Q: The target is a HicB-like antitoxin from Actinokineospora, and the binder is an antibody Fv. How does the starting design sit on it?

Target: MSYTAMAVREGCFWVVDVPAVGRTQGRTAAEAREMAADLIAAMADEDPAGIDLTMQFASGTPSSSG

Starting design: VH: EVQLVESGGGLVQPGGSLRLSCAASGFTFSDYIMHWVRQAPGKGLEWVAYINPSDGSTSYADSVKGRFTISADTSKNTAYLQMNSLRAEDTAVYYCARGTPYLKVLPTGPEYITIEYWGQGTLVTVSS VL: DIQMTQSPSSLSASVGDRVTITCRASQSVNIFLAWYQQKPGKAPKLLIYSARRLESGVPSRFSGSRSGTDFTLTISSLQPEDFATYYCQQLGGTPYTFGQGTKVEIK

Predicted complex (target, then binder):
């Protein structure tokens, strides 16, 4: 099973959304990846090391109004 | 520096009302879920309610539904807890606390992964 | 509602001891479990979030773990400032219930 997570920088956190799975956070990109893997593994009842996860990182809150 | 300062606690008779305030500073208020948590004297912690200040969504513990209303005024960076029909079992220190930030552009559920910053609390005593 | 069963309710320990506190959730909360420390007359302080992540400024002697619905807070070598009451809280679904607390006392 392949997963994709979106991480967006908010202040001192990466806020991480994994579609259909949930949300987590990390203070660094490495922590954000670890926490996303932990989230998915807990949902799937699997080892985090075996999770096929792609992270997409963006900075800040995108402008919503232009 | 993040600061949360509760006010409005005091002595009130059963059936009475109080409004608690939580003045926030040091962060973008509308980006964060705000919580109220209470602790009766000598007892454990009890979650009371949350509000998302950006869209006004709320949730309440069953013990307070219909009697308490959480609200926020983003222009004043302040969350409120209106407490009506107070009972002796509502006697507690009431803390406000800041939760996980919301992403404004992403569709998100109310999954909250931490409550990081807490005020010092305000005491509410409900007694005859 | 998700019930959090925390144990023990109290314990006595000496400086330098390894201390283990557990919480069991009545249903899955995934990783959404926090640990707090509270000293008398003070607000709770976040120690651990997302089951195992250490909050900034918290000493590395604190750690958290998850096995299914069982969660553990470990203090590897108890220090004088660690005598306090500890609470778990699930954040997997409202109401965001706390465990009953564990008072850690000096022996």

A: Every structure and binding effect here is a computer prediction, not a measurement. Numbering is sequential along each chain, and residues without a heavy or light label are the target's.

Heavy CDR-H3 faces the target's strands, with heavy Y102 against R23 and heavy L103 against E10 and V15. The light chain covers a helical stretch from E31 to A42, forming salt bridges to E34 and D38 and nonpolar contacts with M35 and L39. Heavy E116 and light E55 both pair with R27, in a loop.

Q: The opening round tries light I31->Y and light R53->I. What happens?

A: Light I31, in CDR-L1, rests against D38, while light R53, in CDR-L2, pairs with E34 and lies along M35. Computed binding goes down, and the variant has no reliable placement. Isoleucine cannot keep the salt bridge, and tyrosine may crowd the helix, but the effects cannot be separated.

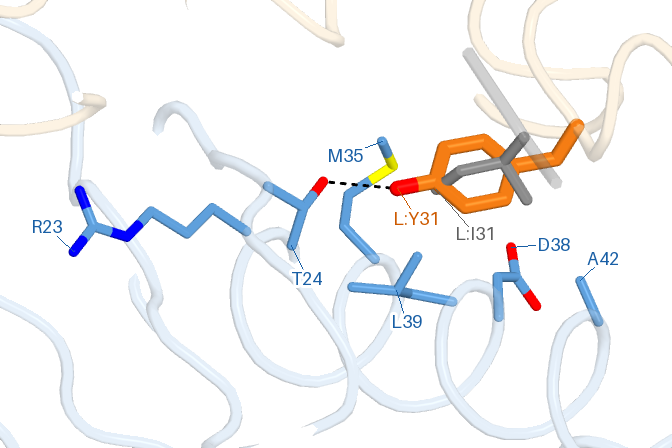
Light I31->Y near D38 and L39, with the old side chain gray, the new one orange and target residues blue. Throughout, dashed lines are the polar contacts of just the one model drawn; the text follows the consensus of the predictions, so the two can differ.

Q: What about heavy L106->R with light I31->W and light R52->K?

A: Heavy L106 has no lasting contact, light I31 meets D38, and light R52 forms a salt bridge to D38. The variant is inferior by the score, with an uncertain pose. Tryptophan may fit poorly against the helix, and lysine keeps arginine's charge but may miss its hydrogen-bonding geometry.

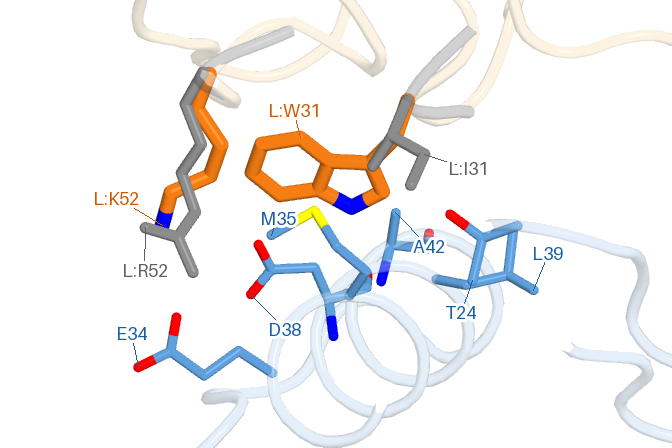
Light I31->W and R52->K, overlaid on the earlier pose near E34, D38 and L39.

Q: And heavy Y102->F, K104->S and L106->F, all in CDR-H3?

A: Of these, only heavy Y102 holds a steady contact, with R23. The predicted effect is about neutral, so the incumbent stays. Heavy F102 grazes E10, heavy S104 hydrogen-bonds to it, and heavy F106 lies across V8, V15, D17 and R23. Heavy V105 also reaches V8. These added contacts bring no net gain, for no evident reason.

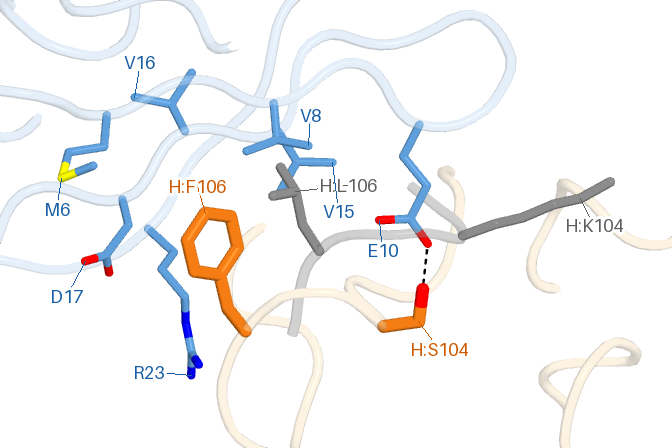
Heavy L106->F and K104->S near V8, E10, V15 and R23, with the old binder overlaid on the new pose.

Q: How do light N30->F, I31->T and S50->I fare?

A: Light N30 hydrogen-bonds to the backbone of L39, light I31 touches D38, and light S50 sits against M35. The set is predicted to destabilize the complex, and no dependable pose emerges. Phenylalanine cannot make asparagine's hydrogen bond, threonine offers less nonpolar surface, and isoleucine may be cramped beside M35. Any of these could contribute.

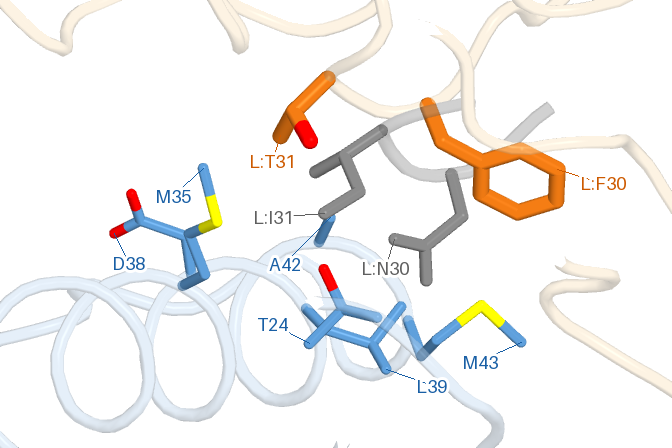
Light I31->T and N30->F beside D38, L39 and A42.

Q: What does heavy Y102->F do by itself?

A: It removes the hydroxyl from the ring lying on R23. Computed binding is essentially unchanged, and the mutation is not kept. Heavy F102 only brushes E10, while the backbones of heavy T108 and G109 gain hydrogen bonds to R23. The hydroxyl appears dispensable.

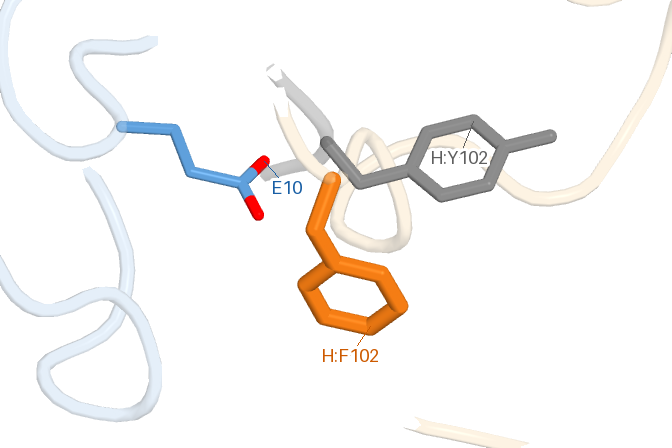
Heavy Y102->F near E10, with the old binder overlaid on the new pose.

Q: Suppose heavy Y102->G comes with light S50->K?

A: The old residues lie against R23 and M35, respectively. The predicted effect is negative, and the binder's position is unresolved. Glycine removes the ring and loosens the loop, while lysine puts a long, charged chain where a small one met methionine. Either could be costly.

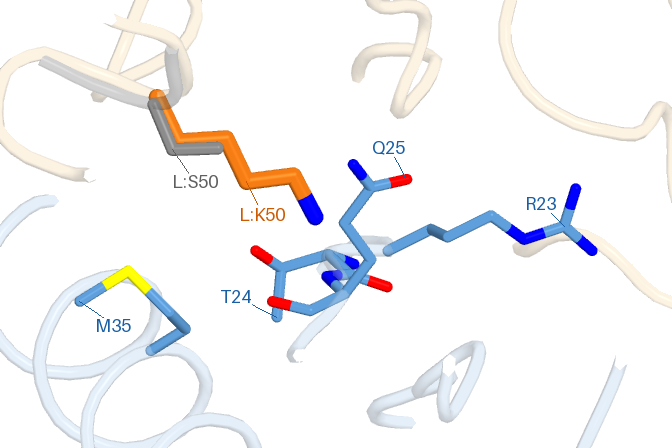
Light S50->K, overlaid on the earlier pose near Q25 and M35.

Q: What comes of heavy P101->W, heavy Y102->N and light R53->I?

A: Heavy P101 has no regular partner, heavy Y102 leans on R23, and light R53 engages E34 and M35. Computed binding falls, with no trustworthy pose. Losing the ring at heavy 102 and losing the light 53 salt bridge have each accompanied a decline before. Both are suspects, as is the tryptophan's bulk.

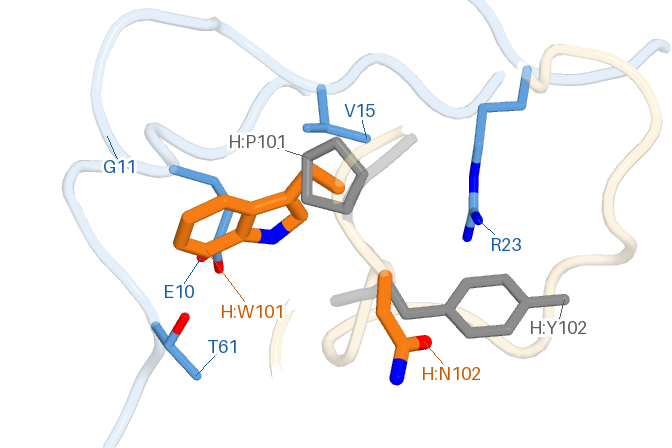
Heavy P101->W and Y102->N, overlaid on the earlier pose near E10, V15 and R23.

Q: And heavy T100->S, K104->V and V105->L?

A: Heavy T100 just reaches Q25, and the other two have no persistent contact. This variant is inferior by the score and cannot be placed reliably. So little direct contact is at stake that the interface offers no explanation, though the loop's shape may change.

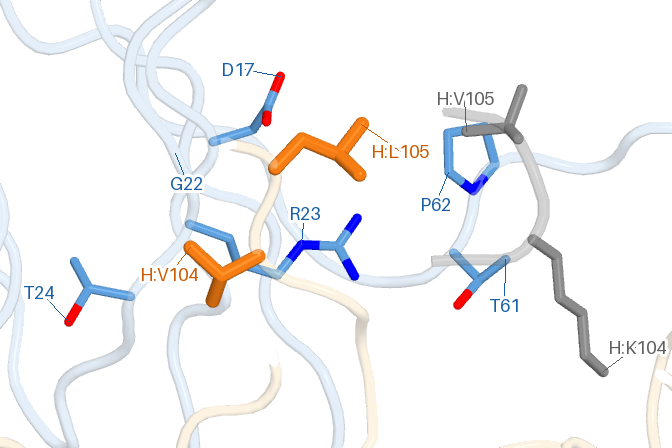
Heavy V105->L and K104->V, overlaid on the earlier pose near D17, R23 and T24.

Q: How about heavy L103->E with heavy G109->F?

A: Heavy L103 rests on E10 and V15, while heavy G109 makes no steady contact. The pair is predicted to destabilize the complex, leaving the pose in doubt. Glutamate could be repelled by E10 and suits nonpolar V15 poorly. Replacing glycine may also restrict the loop's turn.

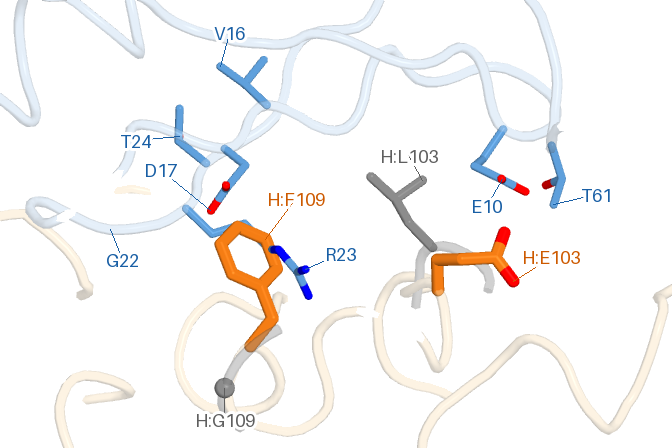
Heavy L103->E and G109->F, overlaid on the earlier pose near E10, D17 and R23.

Q: What happens with heavy L103->I and light F32->M?

A: Heavy L103 covers E10 and V15, and light F32, in CDR-L1, presses on L39. Computed binding drops, and no clear pose forms. Both mutations stay hydrophobic, so shape may be the issue: isoleucine branches closer to the backbone, and flexible methionine lacks a flat ring.

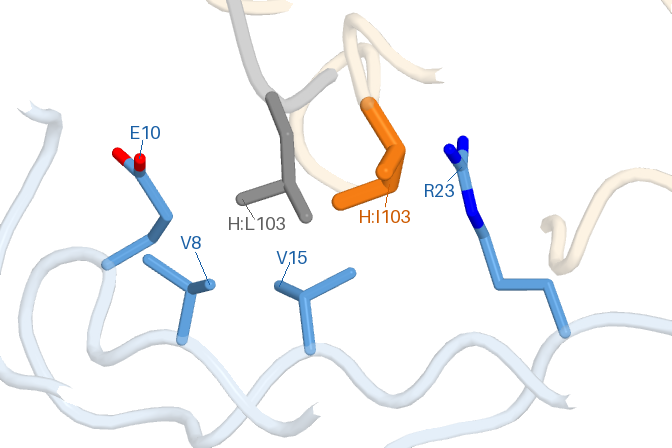
Heavy L103->I, overlaid on the earlier pose near V8, E10 and V15.

Q: And heavy L103->I paired with heavy Y102->F?

A: The leucine touches E10 and V15, and the tyrosine touches R23. The variant is level with the incumbent by the score and is not adopted. Heavy I103 keeps V15, and heavy F102 skims Q25. Isoleucine is tolerated here, which points toward light F32->M as the likelier problem in the previous round.

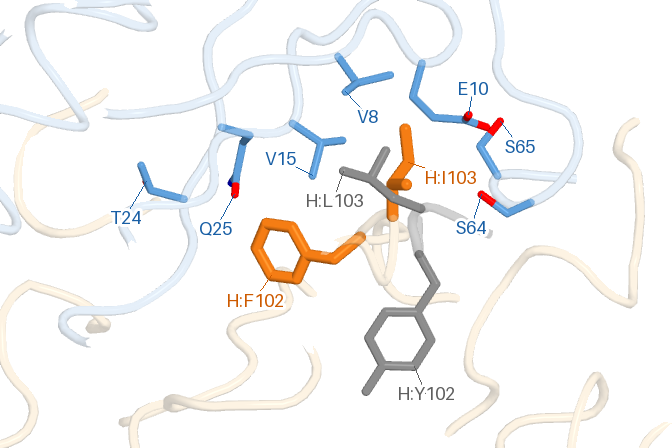
Heavy L103->I and Y102->F near E10, V15 and Q25.

Q: What does the combination of heavy L103->I, K104->S and Y112->D do?

A: Heavy L103 lies on E10 and V15, whereas heavy K104 and Y112 have no stable partners. Computed binding goes up, and this becomes the incumbent.

Heavy I103 retains both contacts, and heavy S104 has no steady one. Heavy D112 sits against T24 and hydrogen-bonds to it. Its backbone and that of heavy P110 both bond to the backbone of R23, while heavy Y102 leaves R23. A short polar residue plausibly lets the loop settle along this strand, but no variant tests the aspartate alone.

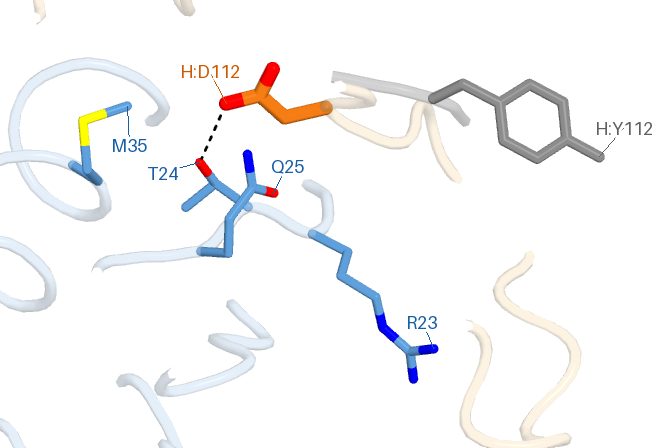
Heavy Y112->D near R23, T24 and Q25, with the old binder overlaid on the new pose.

Q: What does light E55->K do to this incumbent?

A: It reverses the charge of a CDR-L2 residue that pairs with R27. The predicted effect is roughly nil, so the glutamate stays. Light K55 finds no regular partner. The salt bridge seems to contribute little, perhaps because it is exposed to water.

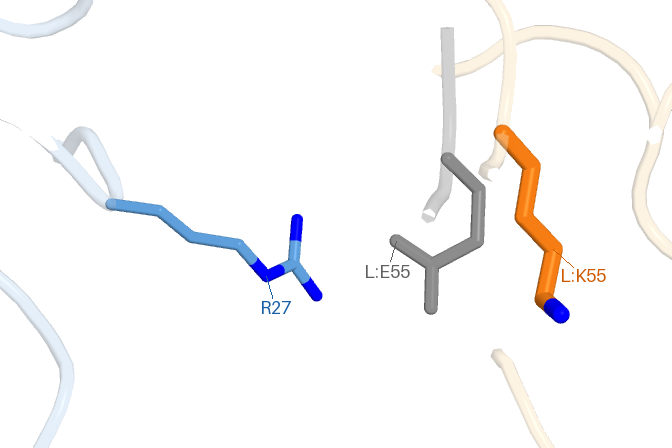
Light E55->K near R27.

Q: How do heavy P101->N and Y102->F fare together?

A: In the incumbent, heavy P101 rests against F13, and heavy Y102 has no steady contact. The variant is superior by the score, and both mutations carry forward. Heavy N101 only grazes E10 and heavy F102 has no lasting partner, so contacts do not explain the gain. Removing proline may let the loop relax, although that mutation is never tested alone.

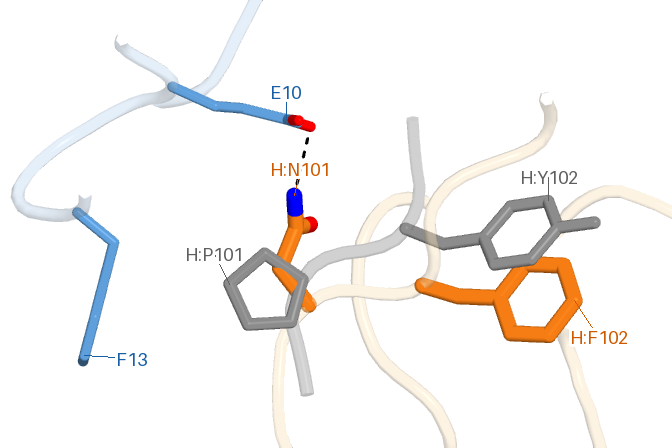
Heavy Y102->F and P101->N near E10 and F13.

Q: What about heavy I103->R, heavy V105->G and light I31->N?

A: Heavy I103 now touches E10 lightly, the backbone of heavy V105 hydrogen-bonds to R23, and light I31 lies against D38 and L39. The predicted effect is strongly negative, with no credible pose. All three mutations remove hydrophobic side chains, and glycine may also loosen the backbone that meets R23. Their separate costs are unknown.

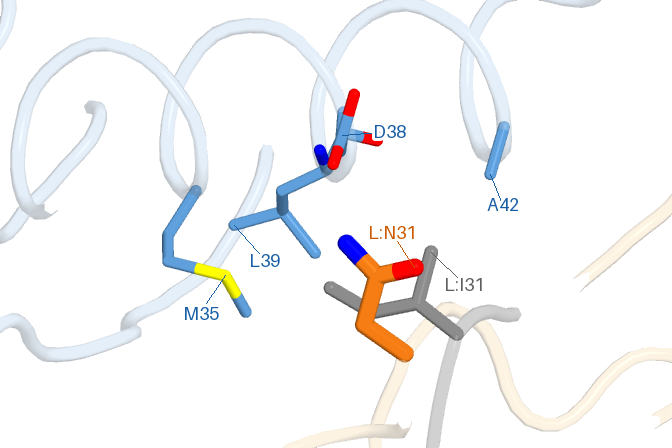
Light I31->N near M35, D38 and L39.

Q: And heavy V105->F alone?

A: The valine's contribution is its backbone hydrogen bond to R23. The mutation is predicted to stabilize the complex greatly, giving a new incumbent. Heavy F105 keeps that bond and spreads over M6, A7, V8, V15, D17 and R23, although heavy P107 loses touch with R23.

This time the gain belongs to a single mutation. The broad ring probably covers a largely nonpolar patch on the strands that valine cannot reach, while lying against the long side chain of R23.

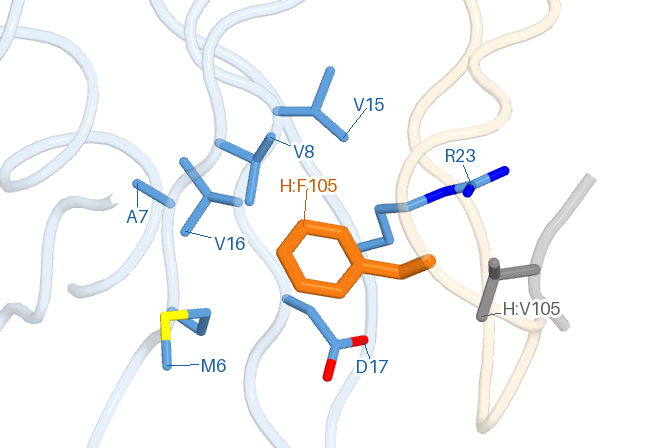
Heavy V105->F among M6, V8, V15, D17 and R23.

Q: What happens with heavy L106->F and I113->K?

A: Neither old residue has a sustained target contact. Computed binding goes down sharply. Heavy F106 meets D17, and heavy K113 finds no steady partner. Heavy F102 loses its contact with E10 and its backbone bond to R23, and heavy I103 loses its backbone bond to E10.

The losses lie elsewhere in the loop, suggesting that it shifts. Heavy F106 appeared earlier in a neutral variant, but now it might compete with heavy F105 for the same patch. Alternatively, heavy I113 may support the loop from within.

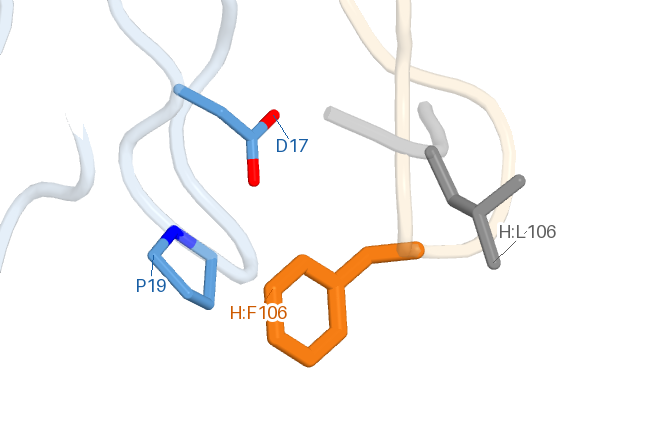
Heavy L106->F near D17 and P19, with the old binder overlaid on the new pose.

Q: Which design is best overall?

A: The one carrying heavy P101->N, Y102->F, L103->I, K104->S, V105->F and Y112->D, with the light chain unchanged. It is far superior to the start by the score, and its interface is predicted with confidence.

Final design: VH: EVQLVESGGGLVQPGGSLRLSCAASGFTFSDYIMHWVRQAPGKGLEWVAYINPSDGSTSYADSVKGRFTISADTSKNTAYLQMNSLRAEDTAVYYCARGTNFISFLPTGPEDITIEYWGQGTLVTVSS VL: DIQMTQSPSSLSASVGDRVTITCRASQSVNIFLAWYQQKPGKAPKLLIYSARRLESGVPSRFSGSRSGTDFTLTISSLQPEDFATYYCQQLGGTPYTFGQGTKVEIK

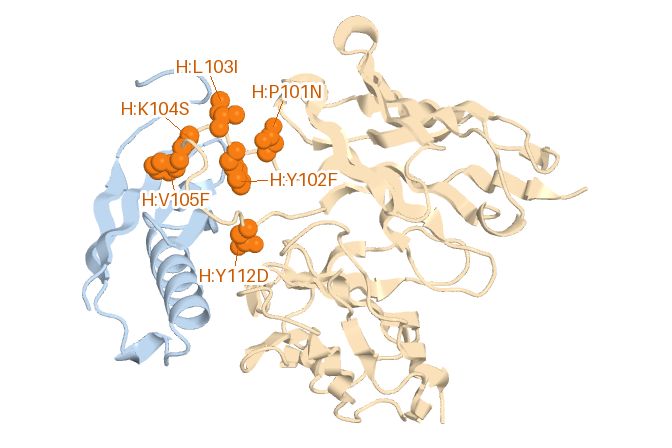
The whole final complex, with the target pale blue, the binder pale orange and side chains that differ from the start as orange spheres.

Q: What does this target want from a binder?

A: On the strands, the predictions most clearly favor an aromatic ring at heavy 105, covering the patch around V8, V15 and R23. They also favor a ring at heavy 102, which ends up against E10, F13, V15 and Q25, and leucine or isoleucine at heavy 103. Small polar residues supply hydrogen bonds, heavy S104 to E10 and heavy D112 to T24, though neither is tested alone. R23 is the hub, pairing with heavy E111 and bonding to the backbone at heavy 102, 105, 110 and 112.

On the helix, the predictions favor keeping light N30 for its bond to the L39 backbone, hydrophobic light I31 and F32 against L39, and arginines at light 52 and 53 facing D38, E34 and E31. The charge at light 55 seems to matter little.

The changes to avoid are those that disturb these helix contacts, remove the ring at heavy 102, put a charge at heavy 103, or add heavy F106 and K113 together to the finished loop. All come from combined mutations, so the warning against any one position is tentative.